# Minibinder variants against a Microbacterium DUF4177 domain-containing protein

Target sequence: MANRTRFITIDTRQYTEAAGEIASNRARQQREEDLNAYGTQGYALLSTVTIPTHDGLRIVDTLARTDESY

Starting binder: SNNVDIEIKDPKDQEIFEKLFPDKEYTKENVGKIAKIVFEEIQDEEAIIVLLSVAMYIVIAQNPGLLEDVRKVLADPSLTTEQKIEALLKMAQ

Folding the sequences together gives this model.
């Protein structure tokens, strides 16, 4: 009777400079779609953190699903 | 005894993950050793974020009751990302 935990990281880049605004918007749209898709697969969102980087930040989502492994 | 599957959606970050953990050994000792190399020699932002993810995973998989403590560490604005990794490794067994 062993459980298997599957972790998925979604890493979404956000840029501080105006030149990156379109890329940042697209990345957030993709993040929302990914979170919804993993949610329908039974993944729970455990944590969301922002991590500062030299050119902006990373939004790091940690998702998990626990299955009974065989 | 570690029944953990780790997947990183970003292909570049997955490549970094596989380079750092080619044996898929997620023990506190091995992750700590790799973290030291990354902090002192590689100093790559992508590698540090991968390490943070792995450190979170081993704590949560070993001790699901520590999830709120993990969240508090991650949310603490007084900690650098390196300090967050070290705090999580102290929680791990």
């Amino acid at each position: 009777m062993a459980n298997r935990t599957r972790f998925i990281t979604i890493d979404t880049r956000q840029y501080t400079e105006a030149a990156g605004e379109i890329a940042s918007n697209r990345a957030r749209q993709q993040r929302e779609e990914d979170l919804n898709a993993y949610g329908t697969q039974g993944y729970a969102l455990l944590s969301t953190v922002t991590i500062p980087t030299h050119d902006g930040l990373r939004i790091v989502d940690t998702l998990a699903r626990t299955d009974e492994s065989y | 005894s570690n029944n953990v599957d780790i997947e990183i959606k970003d292909p570049k970050d997955q490549e970094i993950f596989e380079k750092l953990f080619p044996d898929k050994e997620y023990t506190k000792e091995n992750v700590g050793k790799i973290a030291k190399i990354v902090f002192e020699e590689i100093q790559d932002e992508e590698a540090i974020i991968v390490l943070l993810s792995v450190a979170m995973y081993i704590v949560i998989a070993q001790n699901p009751g520590l999830l709120e403590d993990v969240r508090k560490v991650l949310a603490d604005p007084s900690l650098t990302t390196e300090q967050k990794i070290e705090a999580l490794l102290k929680m791990a067994q």

All structures here were computed, so every effect on binding is a prediction rather than a measurement.

## Binder helices 3 and 4 against the target's strands

The first candidate was E46Q/I49H, in helix 3. Binder E46 had formed salt bridges with target R13 and R58, close to target D11, while binder I49 lay against target I51 and R58. Against the starting design, predicted binding was weaker. No reliable pose emerged, so neither edit could be blamed alone, though the pair removed both a complementary charge and a nonpolar surface.

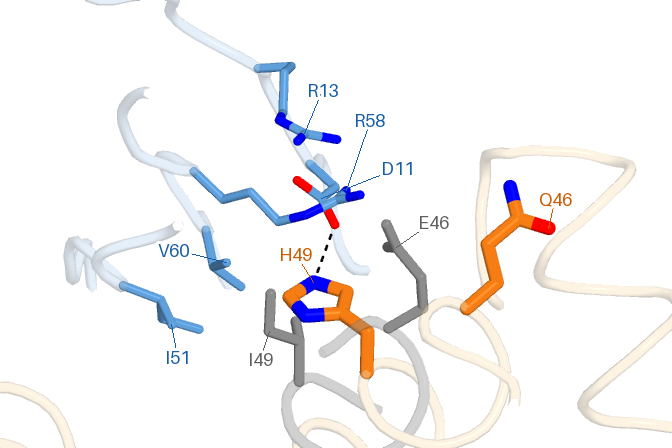
E46Q/I49H beside target D11, R13, I51, R58 and V60, with old side chains gray, new ones orange and target residues blue. In every panel, a dashed line is a polar contact in that particular model; the text follows the consensus of the predictions, so the two can differ.

Y57I/L74V edited both helices. Binder Y57 had touched target F7 and T62 and hydrogen-bonded to target T9; binder L74 met target V49. After these edits, the binder showed a large predicted gain in affinity and became the incumbent. I57 kept only the F7 contact, and V74 still met V49. Smaller side chains may have let the helices seat better, though neither edit was tested alone.

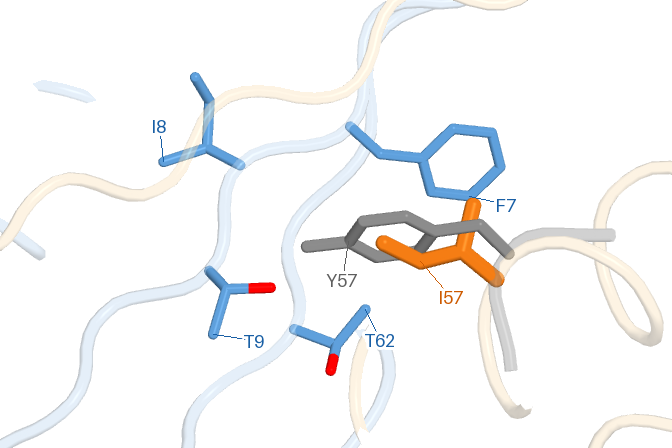
Y57I with target F7, I8, T9 and T62.

L67F enlarged a helix 4 residue resting on target L46. Its affinity was estimated to be far below the incumbent's. F67 still reached L46, but binder I60 lost target F7 and L46, and binder R71 lost its hydrogen bond to the L46 backbone. The ring probably wedged its neighbors away.

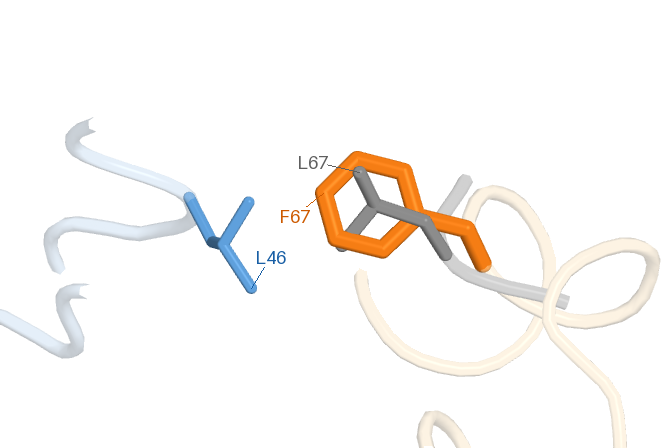
L67F beside target L46.

L52R put a charge where helix 3 touched target I51. Compared with the incumbent, modeled binding was far weaker. There was no dependable pose to inspect, but burying arginine against a nonpolar side chain would plausibly be costly.

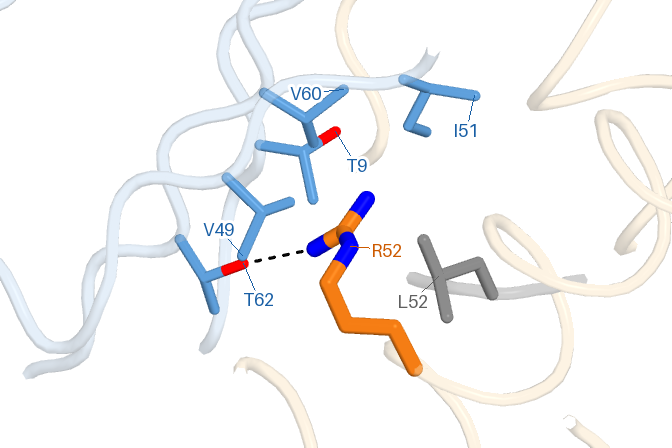
L52R among target T9, V49, I51, V60 and T62.

I57L moved the branch point of a side chain touching target F7. The edit brought a large loss in predicted affinity relative to the incumbent. L57 reached target T62 as well as F7, and binder M56 and R71 gained contacts, but binder I60 and R71 lost their hold on target L46. Leucine, like the earlier tyrosine, extended to T62, suggesting that isoleucine's shape fitted this space better.

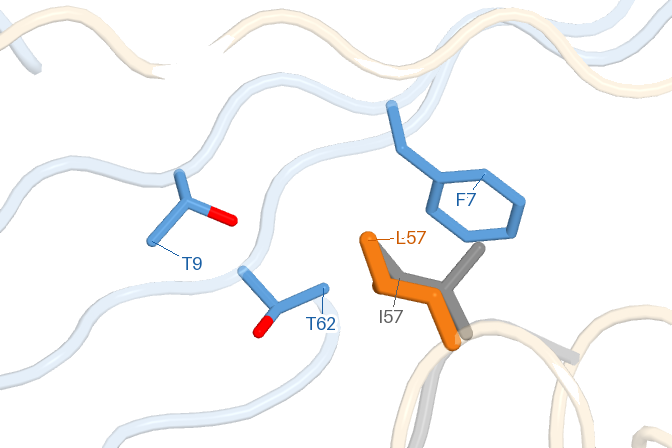
I57L with target F7, T9 and T62.

M56T shortened a helix 3 residue that had only grazed target S47 and T62. This candidate's estimated affinity was higher than the incumbent's, and it was carried forward. T56 just brushed T62, while binder E45 added contact with target H54. Shedding a long, flexible, little-used side chain may have helped, but the contacts offered no clear explanation.

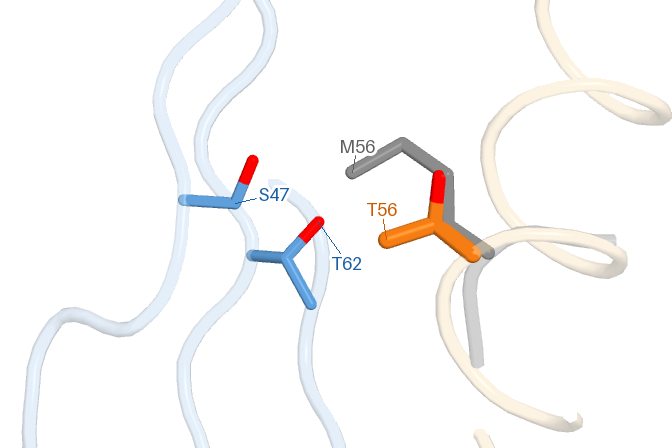
M56T near target S47 and T62.

## The paired strands and the adjoining loop

V4T added a hydroxyl where binder strand 1 leaned on target F7. Predicted binding was weaker than the incumbent's. T4 kept the contact and has nearly valine's shape, so polarity beside the aromatic ring was the likely cost.

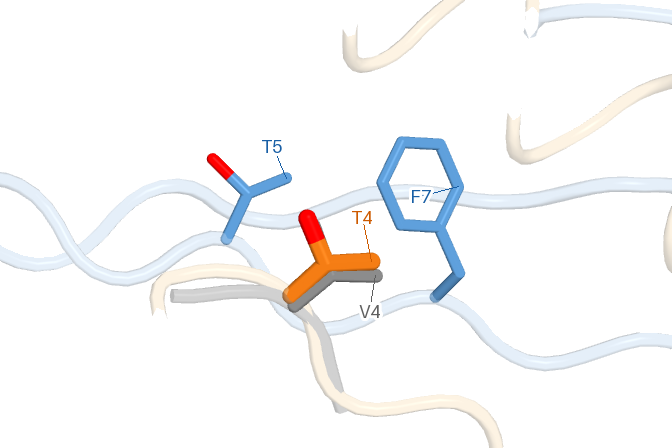
V4T beside target T5 and F7.

K9F replaced a loop lysine that touched target Y38 and shared a backbone hydrogen bond with target T9. Afterward, computed affinity was level with that of the incumbent, which stayed. F9 kept both interactions and also touched target I8, I10 and D34, but binder D13 lost a salt bridge to target R13. Gains and losses may have canceled.

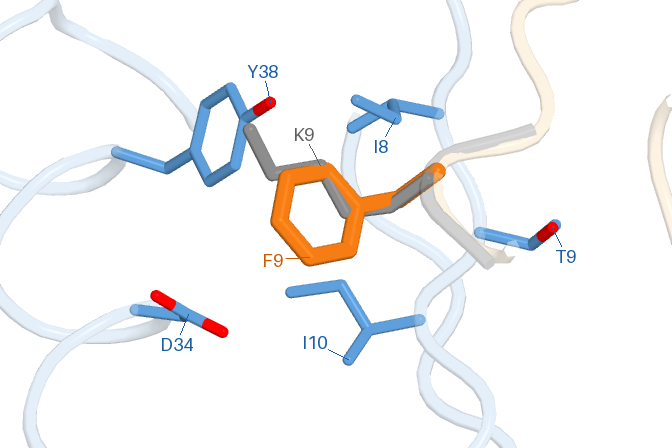
K9F with target I8, T9, I10, D34 and Y38.

D5E lengthened a strand residue that formed a salt bridge with target R4, lay against target R6 and paired with the backbone of target T5 and F7. Estimated affinity was close to the incumbent's, and the edit was not kept. E5 preserved all these interactions, which probably explained the tie.

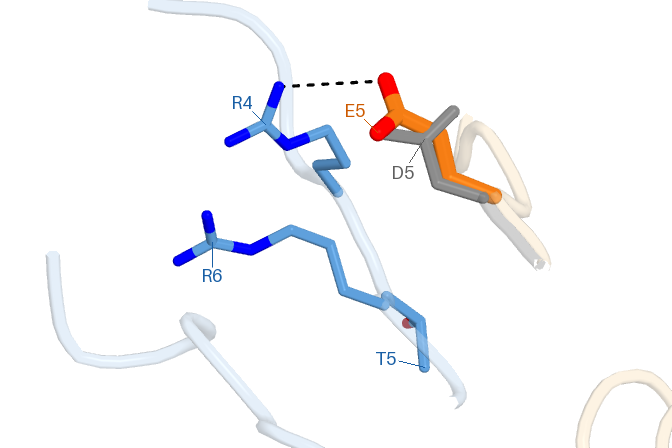
D5E alongside target R4, T5 and R6.

## Helix 4 beside target L46

R71I replaced the arginine that hydrogen-bonded to the backbone of target L46. Against the incumbent, predicted binding was far weaker. I71 only skimmed target L46 and S47, and distant contacts slipped, including that of binder E45 with target H54. Isoleucine's side chain cannot donate a hydrogen bond, so the helix probably lost an anchor.

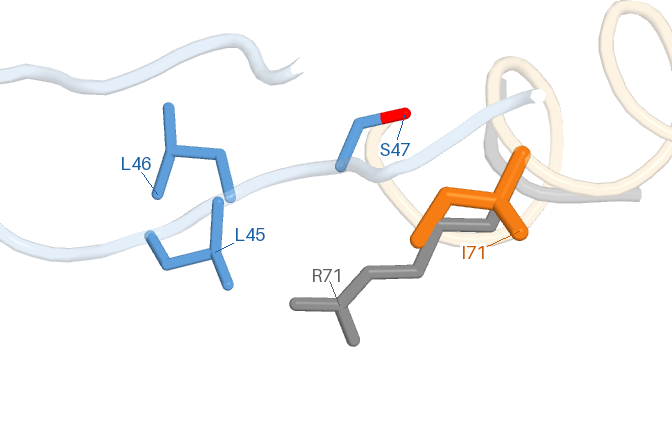
R71I near target L45, L46 and S47.

## Strand 1 and its loop

D10Y removed a loop carboxylate that formed a salt bridge with target R13. With this edit, the binder lost predicted affinity relative to the incumbent. Y10 settled against target T9 and the strand pairing shifted: binder E7 replaced binder N3 in bonding to target T5, and binder I6 took over from V4 on target F7. The bulky ring may have forced a poorer alignment.

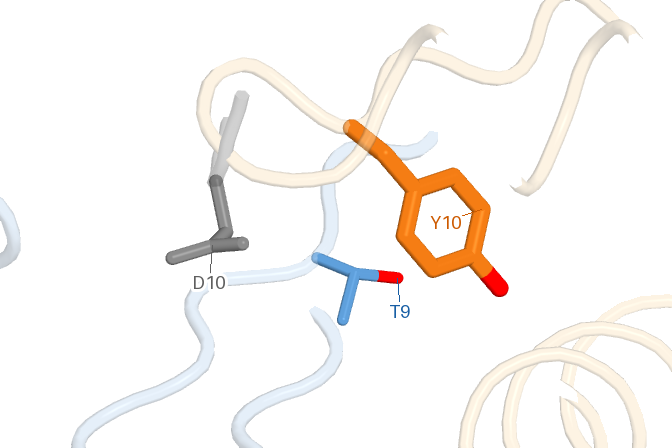
D10Y near target T9, with the old binder overlaid on the new pose.

D5Q neutralized the binder's salt-bridge partner for target R4. Its affinity was estimated to be near that of the incumbent, which remained. Q5 hydrogen-bonded to R4 and kept the backbone pairing and the contact with target R6, suggesting that the charge was dispensable.

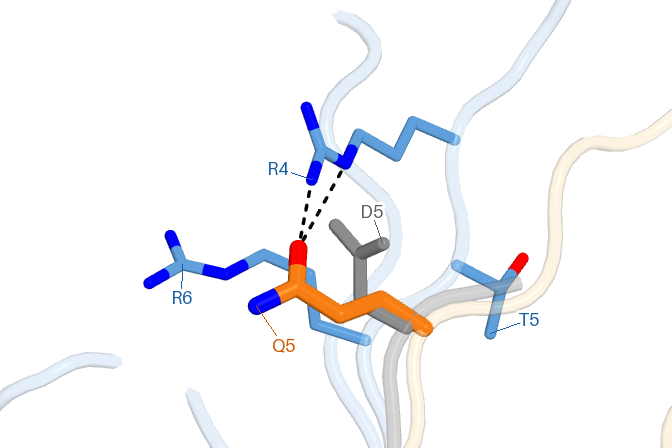
D5Q alongside target R4, T5 and R6.

I8F enlarged a strand residue that scarcely reached target T9. Modeled binding was stronger than the incumbent's, and this candidate took its place. F8 rested against T9, and binder S53 gained a hydrogen bond to the same residue, although binder I49 lost target I51. The ring probably filled spare room around T9.

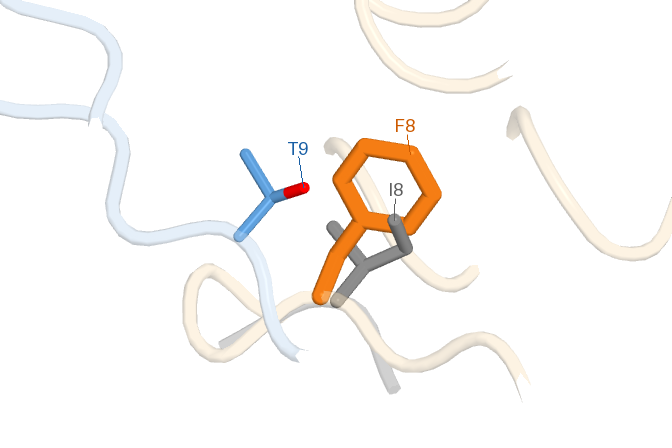
I8F beside target T9.

## Helix 5 and the charged margins

K84Y changed a helix 5 lysine that lay at the fringe of target V49, T50 and I51. The edited binder matched the incumbent in predicted affinity and was set aside. Y84 contacted V49 and I51, and binder I49 gained target D11 and V60, but binder I60 lost target F7 and binder E45 lost some contact with target H54. Contact seemed merely to have been redistributed.

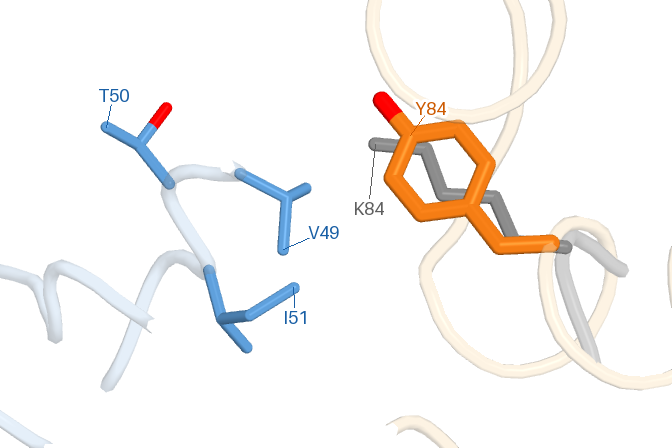
K84Y with target V49, T50 and I51.

D10S put a small polar residue in place of the aspartate paired with target R13. Estimated affinity was about equal to that of the incumbent, which was retained. S10 made no lasting target contact. The salt bridge therefore looked expendable, and tyrosine's earlier penalty more likely came from its bulk.

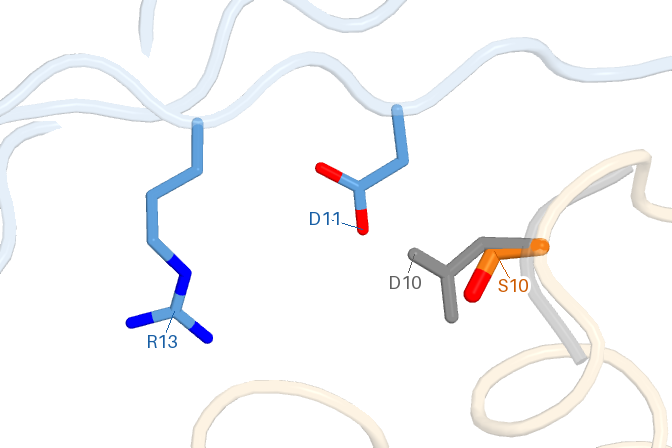
D10S near target D11 and R13.

D5Y/I49E altered the strand aspartate paired with target R4 and the helix 3 isoleucine lying against target R58. Versus the incumbent, predicted binding was far weaker. Y5 kept the backbone pairing and touched target R4 and R6, without the salt bridge. E49 formed a salt bridge with R58, but binder D10, D13 and E45 lost contacts with target R13, D11 and T53, respectively. Another acid may have upset this already carboxylate-rich region, though the two edits could not be separated.

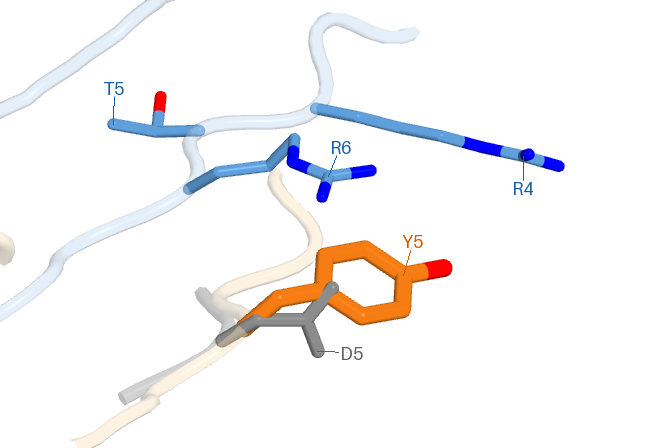
D5Y alongside target R4, T5 and R6.

## The whole interface

The best design carried I8F/M56T/Y57I/L74V and was predicted to bind far more strongly than the start, with a confidently modeled interface.

Final binder: SNNVDIEFKDPKDQEIFEKLFPDKEYTKENVGKIAKIVFEEIQDEEAIIVLLSVATIIVIAQNPGLLEDVRKVVADPSLTTEQKIEALLKMAQ

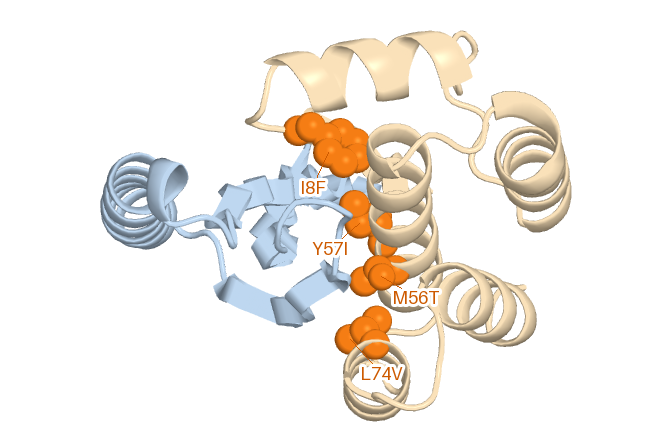
The final complex, with the target pale blue, the binder pale orange and side chains that differ from the start as orange spheres.

The predictions favored a binder that paired its backbone, at positions 3, 5, 7 and 9, with the target strand from N3 to T9. Along that stretch they preferred nonpolar V4 against target F7 and aromatic F8 against target T9. Binder position 5 accepted glutamate or glutamine, 9 accepted phenylalanine and 10 accepted serine, all without benefit.

On the helices, they favored closely fitted aliphatic side chains: L52 on target I51, I57 and I60 on target F7, L67 on target L46, and V74 on target V49. Threonine was preferred to methionine at binder position 56, and R71 supplied a hydrogen bond to the target backbone. The best design also kept acidic E46 and nonpolar I49 beside target R58, although both were tested only in paired edits.

The predictions argued against polarity at binder position 4, arginine at 52, aromatic bulk at 10 or 67, leucine at 57, and loss of the hydrogen-bond donor at 71.